# Editing a minibinder against a GntR family regulator

The target is a GntR family transcriptional regulator from Bacillota. Its binding site spans helices and loops, mixing charged side chains, hydrophobic patches and exposed backbone.

Target sequence: MEILISYQSKDPIYIQIVSQIKKLVLDGKLKHGDSIPAMRSLAKDLNVSVITVQKAYEILRDEGFLNTVVGKGTFVEMPEMHDLKINQKANLITKIDETIKFAYINGFNSDEFLDLVNLQVKLFDDMRKEK

Starting minibinder, 94 residues: SDEESEEEARELFRKIIEIYRRNGLEPEGLEEVLEEPESAEELMEDLGKDANDIEPLVLPEVEDEDDRFRLWALLSLARDLVREYEREERRRRR

This is the structural model for those sequences.
Amino acid sequence: MEILISYQSKDPIYIQIVSQIKKLVLDGKLKHGDSIPAMRSLAKDLNVSVITVQKAYEILRDEGFLNTVVGKGTFVEMPEMHDLKINQKANLITKIDETIKFAYINGFNSDEFLDLVNLQVKLFDDMRKEK
Amino acid sequence: SDEESEEEARELFRKIIEIYRRNGLEPEGLEEVLEEPESAEELMEDLGKDANDIEPLVLPEVEDEDDRFRLWALLSLARDLVREYEREERRRRR
């Protein structure tokens, strides 16, 4: 399993690990049922703390990309596309909450915020349909 | 000695793991460190890296205030032990 850590990236190391494992799973380079390295083994290979690797594995398990069987290890899981969307819904809600707070602090009311969201969605949809 | 340093590091790991368990945190990664044979040097490297990451990533999740203080103190002791070990290593190389 090849993971490349960038210390120049603005992303925390555990986010980089999460993203690259997700990509390997989605590209088919890690398949459903494949064994994932023990946390310490990956930590040694990447020269990072086991705390960082465990954080990455916890995120991947929460998002449905990994499954742990007690006494047997951690394995790749290929969630159905519907399950992926459900897991990402919570992340999307968090981002929306942050954006709403930003808008209200800066003096936008609910109607103004919703108008901006509708406009931006329409602009994005129009750009996507052109391709 | 390396044997004394190794045992001190293992004891700190055990105490950190106890705090994890009392607070419903998963000590799986730390347990893997203790279960594998390691040199004193490897244990000190692990301890230093782990203490530096536990503080921002784990310490805020410890809801019990007394255990949060105990964990903070253990991380301070861990960094001190690593610092002392590294100073002794430099002396041996000269």
């Amino acid at each position: 399993m090849e993971i490349l850590i960038s210390y120049q990236s603005k992303d925390p190391i555990y986010i980089q690990i999460v993203s690259q494992i997700k990509k390997l799973v989605l590209d088919g380079k890690l398949k459903h049922g494949d064994s994932i390295p023990a946390m310490r083994s990956l930590a040694k290979d990447l020269n990072v703390s086991v705390i960082t690797v465990q954080k990455a594995y916890e995120i991947l398990r929460d998002e449905g990309f990994l499954n742990t069987v007690v006494g047997k290890g951690t394995f790749v899981e290929m969630p159905e596309m519907h399950d992926l969307k459900i897991n990402q819904k919570a992340n999307l809600i968090t981002k929306i909450d942050e954006t709403i707070k930003f808008a209200y602090i800066n003096g936008f009311n609910s109607d103004e915020f919703l108008d901006l969201v509708n406009l931006q969605v329409k602009l994005f949809d129009d750009m996507r349909k052109e391709k | 000695s390396d044997e004394e340093s190794e045992e001190e590091a293992r004891e700190l790991f055990r105490k950190i793991i106890e705090i994890y368990r009392r607070n419903g945190l998963e000590p799986e990664g730390l347990e893997e460190v203790l279960e594998e044979p390691e040199s004193a040097e490897e244990l000190m490297e692990d301890l230093g890296k782990d203490a530096n990451d536990i503080e921002p990533l784990v310490l805020p999740e410890v809801e019990d205030e007394d255990d949060r203080f105990r964990l903070w103190a253990l991380l301070s002791l861990a960094r001190d032990l690593v610092r002392e070990y590294e100073r002794e290593e430099r002396r041996r190389r000269r």

At the outset, the binder's second and third helices make most of the contacts, covering target M39, V50 and I51 and placing acidic side chains around target R40. All structures and binding outcomes here are computed estimates, and none has been measured. Each design edits the binder and is compared with the working design, meaning the best one so far.

## 1. D46->Q

How does binding shift, if at all, with D46->Q? It isn't predicted to shift appreciably. Binder D46, in helix 3, forms a salt bridge with target R40. Glutamine gives up the charge but hydrogen-bonds to that arginine and rests against it, while binder K49 gains contact with target V48. These contacts may offset the loss. The starting sequence remains the working design.

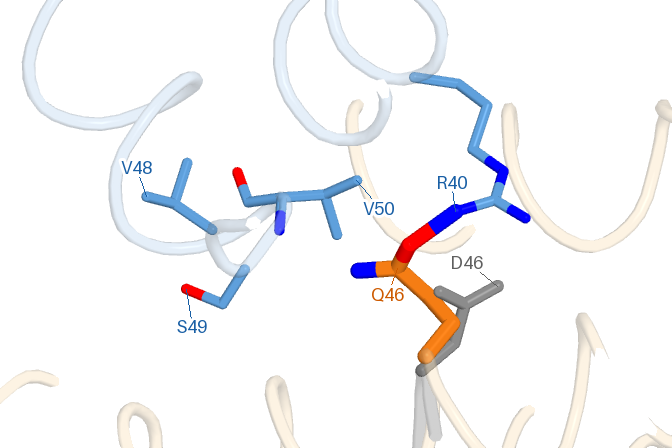
D46->Q near target R40, V48, S49 and V50, with the old side chain gray, the new one orange and target residues blue. Here and below, any dashes link polar atoms that lie close in one sampled model; some don't hold up in repeat predictions, and the text doesn't count them.

## 2. E32->D and V33->I

Should we expect E32->D with V33->I to boost binding? No, expect a steep decline. In helix 2, binder E32 hydrogen-bonds to the backbone of target M39 and R40, and binder V33 nestles against target R40 and V50. The edited binder cannot be placed reliably on the target, so there are no new contacts to inspect, and neither edit can be singled out. Both are dropped.

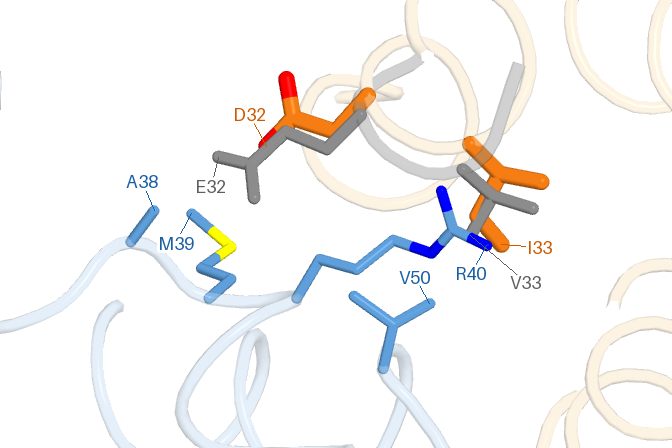
E32->D and V33->I with target A38, M39, R40 and V50.

## 3. E26->D and E28->A

What happens to binding if we go with E26->D and E28->A? It is predicted to improve. Binder loop residue 26 keeps its backbone hydrogen bond to target Q54 and stays near the like-charged target E58. In helix 2, alanine only grazes target M39 and Q54, where E28 lay against the methionine. Both positions lose their salt bridges to target R61, so the contacts don't explain the gain. The pair enters the working design.

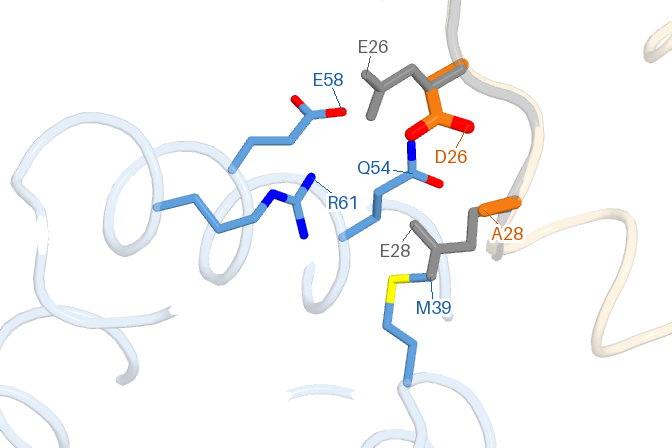
E26->D and E28->A with target M39, Q54, E58 and R61.

## 4. E32->K and E42->M

After E32->K and E42->M, how well does this binder bind? Much less well than before, the prediction says. Binder E32 holds the target backbone, while E42 in helix 3 only brushes target K44. No dependable bound structure emerges for the variant. A positive lysine beside target R40 is a plausible problem, though its effect can't be separated from the methionine's. Neither is kept.

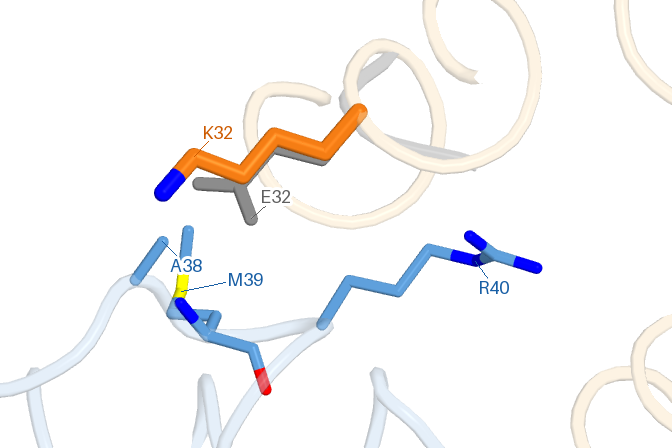
E32->K, with the variant laid onto the earlier design's pose, beside target A38, M39 and R40.

## 5. N52->R

Does N52->R shift binding either way? Predicted binding stays about where it is. Neither asparagine nor arginine makes lasting contact with the target from this helix 3 position, which may be why the added charge matters so little. The working design keeps N52.

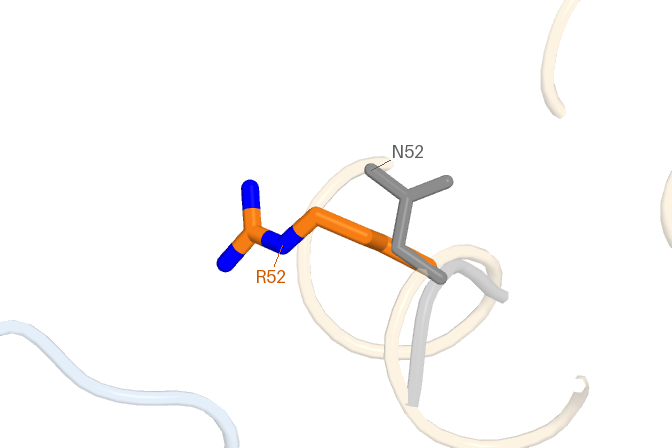
N52->R, with no target residue close enough to draw.

## 6. E32->M

Is E32->M likely to boost binding? No, a decline is expected. Methionine lies against target M39 and R40, but the glutamate's hydrogen bonds to their backbone disappear. A carboxylate is a good partner for exposed backbone NH groups, and hydrophobic contact appears to be a poor substitute here. E32 stays.

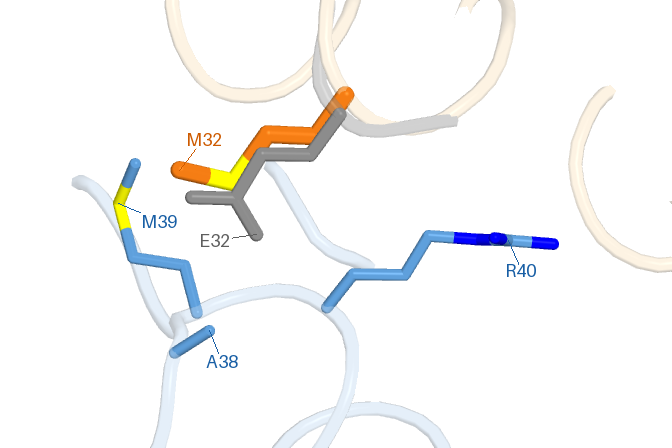
E32->M beside target A38, M39 and R40.

## 7. S76->Q

What happens if we choose S76->Q? Modelled binding improves. The position is in binder helix 4, and neither serine nor glutamine engages the target consistently, so the contacts offer no explanation. Glutamine generally suits a helix better than serine does, which makes a steadier fold one possibility. The edit carries forward.

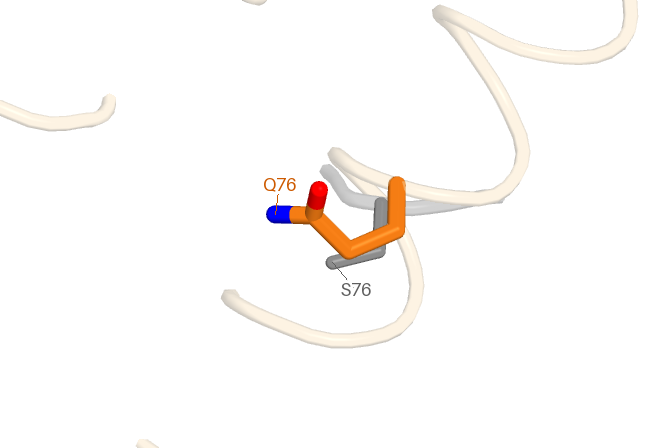
S76->Q, with no target residue near enough to show.

## 8. D26->H and E61->V

How well does the binder bind after D26->H and E61->V? It is predicted to bind far less well. Histidine retains the loop's backbone hydrogen bond to target Q54 and removes the like-charge pairing with target E58. In helix 3, valine loses the faint contact that binder E61 has with target K55. These modest changes don't account for so large a drop. Both edits are discarded.

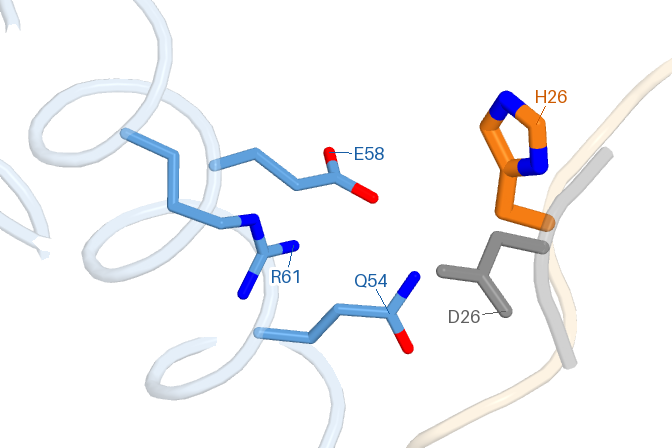
D26->H with target Q54, E58 and R61.

## 9. D26->S and V33->I

Which way, if any, does binding shift with D26->S and V33->I? The prediction shifts downward. Serine preserves the backbone bond to target Q54, and isoleucine touches target R40 and V50 just as valine does, leaving the cause unclear. As in design 8, removing the negative charge near target E58 brings no net benefit, although a second edit again clouds the comparison. D26 and V33 remain.

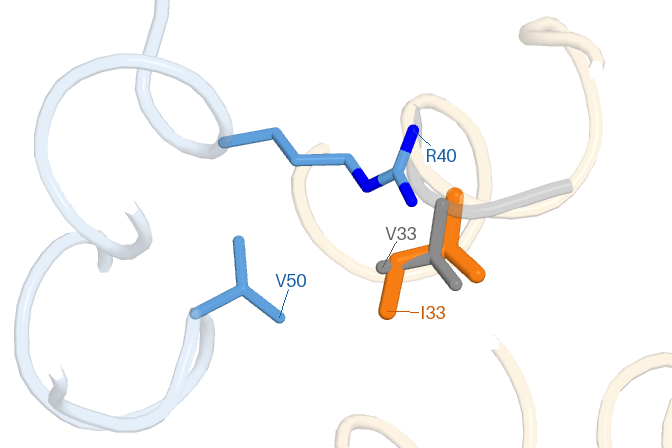
V33->I beside target R40 and V50.

## 10. A28->Y and D46->Q

Should A28->Y with D46->Q give binding a boost? No, expect a large decline. Tyrosine settles against target M39, while binder E32 loses its packing there, suggesting competition for the same surface. Q46 gives up the salt bridge to target R40 and merely skims target A43, K44 and V48 through V50. Either edit could contribute, and neither is retained.

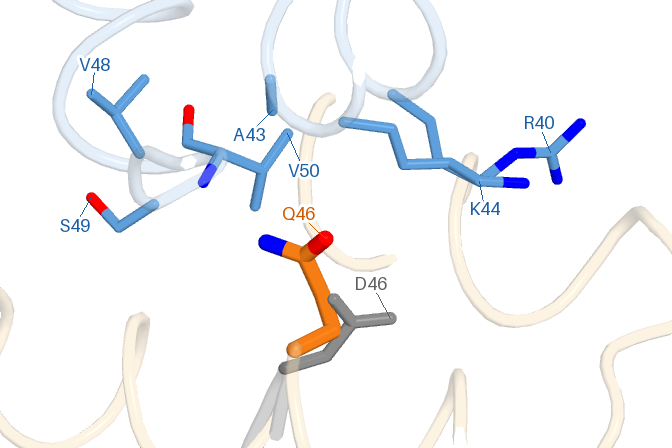
D46->Q with target R40, A43, K44, V48, S49 and V50.

## 11. P37->V and F69->A

What becomes of binding with P37->V and F69->A? It improves in the prediction. Binder P37, in the loop between helices 2 and 3, has no persistent target contact, whereas valine leans on target R40. Position 69, in helix 4, stays out of the interface.

Other contacts rearrange too. Binder E36 and E38 lose their salt bridges to target R40, binder E42 gains one, and binder L57 meets target Y14. A better fit around the arginine may be responsible, but neither edit is tested alone. Both join the working design.

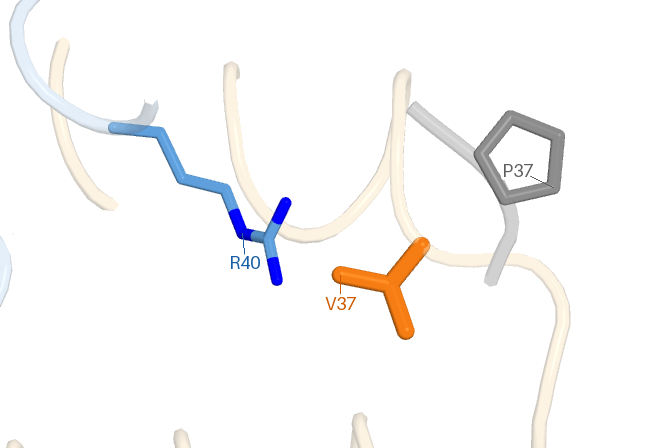
P37->V beside target R40.

## 12. D50->N and D53->G

After D50->N and D53->G, how strong is binding? It is computed to be much weaker. Both edits lie in helix 3. Asparagine keeps the aspartate's hydrogen bond to the backbone of target V50 and adds one to that of target I51. Glycine, with no side chain, loses the bonds to target S49 and T52 and most of the packing against target S49 and I51. That looks like the costlier edit, though this design cannot prove it. Both are dropped.

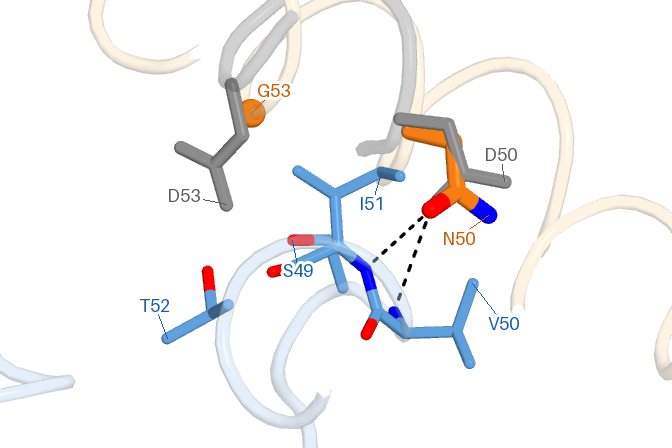
D50->N and D53->G with target S49, V50, I51 and T52.

## 13. E32->I

How, if at all, does E32->I move binding? It moves predicted binding down. Isoleucine contacts target R40, but its side chain cannot hydrogen-bond to the backbone there or at target M39. Binder D50 also loses its bond to target V50. Together with the methionine result, this suggests that position 32 needs glutamate's hydrogen bonding as well as its bulk. The working design is unchanged.

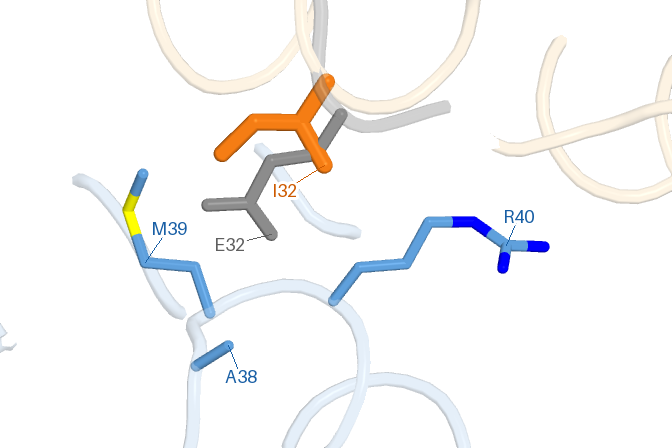
E32->I beside target A38, M39 and R40.

## 14. D46->Q and E89->L

Can we expect a boost from D46->Q with E89->L? No, a sharp decline is predicted. The salt bridge from binder position 46 to target R40 dwindles to a glancing contact, and binder E42 loses a salt bridge with target K44. Position 89, in helix 4, has no regular target contact before or after, so suspicion falls mainly on the glutamine. Neither edit carries forward.

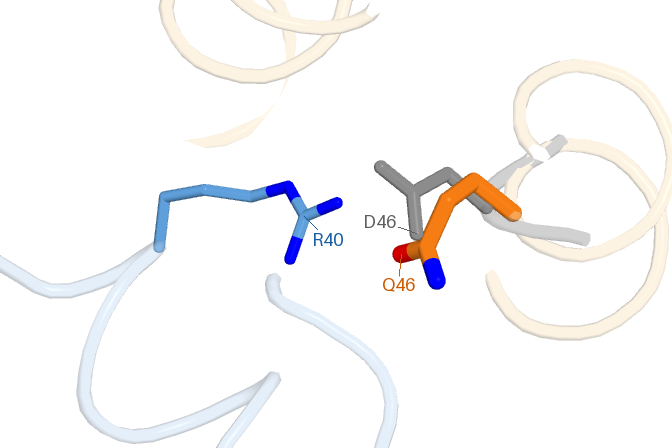
D46->Q beside target R40.

## 15. Y20->F and D46->Q

What happens to binding with Y20->F and D46->Q? Modelled binding gets much weaker. In helix 1, phenylalanine sits against target I51, which tyrosine hardly reaches. Q46 trades the salt bridge with target R40 for hydrogen bonds to the backbone of target V48 and V50, while binder E36 pairs with the arginine again. The new contacts apparently fail to cover the loss, and both edits are set aside.

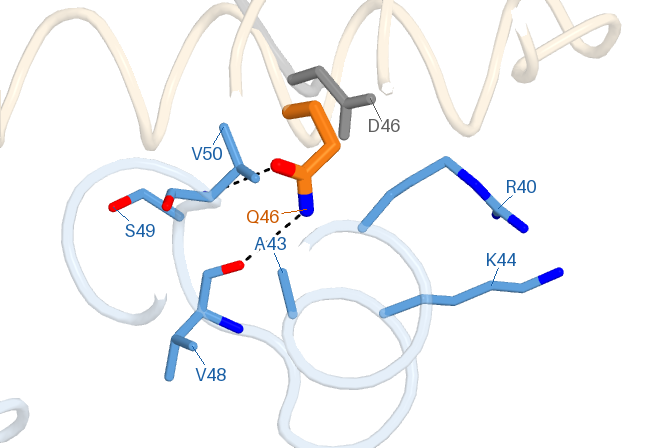
D46->Q among target R40, A43, K44, V48, S49 and V50.

## 16. E42->W

After E42->W, how well does this binder bind? Less well than before, by prediction. In the working design, binder E42 forms salt bridges with target R40 and K44. Tryptophan rests against the lysine but offers no countercharge to either residue, which probably explains the decline. E42 stays.

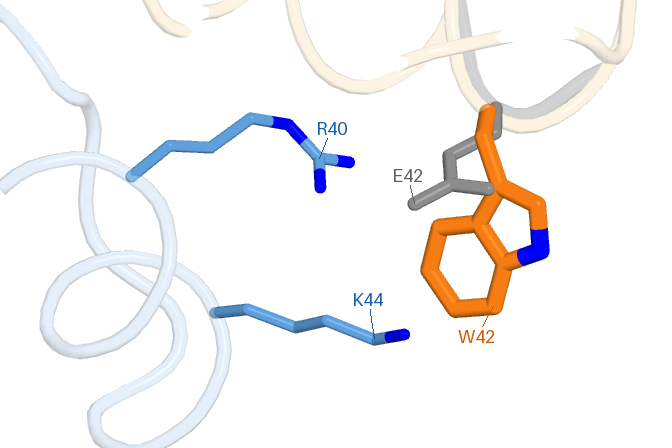
E42->W with target R40 and K44.

## 17. D46->Q

How does binding shift with D46->Q alone in the current working design? It is predicted to shift far downward. The salt bridge to target R40 vanishes, leaving glutamine in only marginal contact with target V50. Binder E36 returns to the arginine and binder K49 packs against target N47, without rescuing the result.

The same edit is neutral in design 1, where glutamine still hydrogen-bonds to target R40. The edits adopted since then seem to have made the interface more dependent on aspartate. This edit could also be enough to explain designs 14 and 15. D46 is retained.

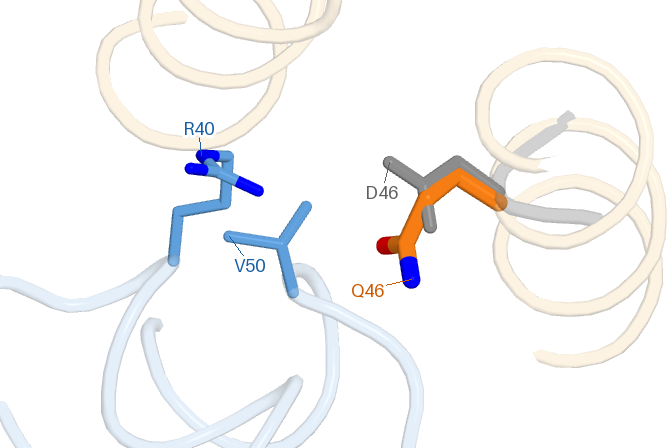
D46->Q with target R40 and V50.

## What this target wants from a binder

The best overall is design 11, which carries E26->D, E28->A, P37->V, F69->A and S76->Q. It is predicted to bind far better than the starting binder, with a confidently modelled interface.

Final sequence: SDEESEEEARELFRKIIEIYRRNGLDPAGLEEVLEEVESAEELMEDLGKDANDIEPLVLPEVEDEDDRARLWALLQLARDLVREYEREERRRRR

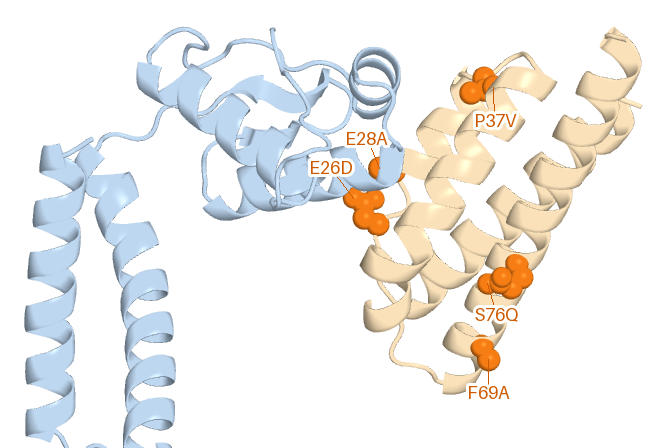
The whole final complex, with the target pale blue, the binder pale orange and side chains that differ from the start as orange spheres.

The predictions favor well-placed acidic side chains around target R40, and single edits support this at three binder positions. E32 hydrogen-bonds to the backbone of target M39 and R40, binder E42 pairs with target R40 and K44, and binder D46 pairs with target R40. Binder D50, D53 and K49 extend the hydrogen bonding along target N47 to T52, although the two aspartates are tested only together and the lysine is never edited.

The favored model surrounds these polar contacts with aliphatic side chains: binder V33 and V37 against target R40, binder L30 and I54 against target I51, and binder L57 against target Y14. Binder D26 and G29 add backbone hydrogen bonds to target Q54, while salt bridges to target R61 appear dispensable.

The predictions argue against hydrophobic replacements at binder positions 32 and 42, against glutamine at 46 in the final setting, and against removing the carboxylates at 50 and 53 together. They also favor rechecking an edit as the binder changes, since a substitution tolerated in one sequence can be costly in a close relative.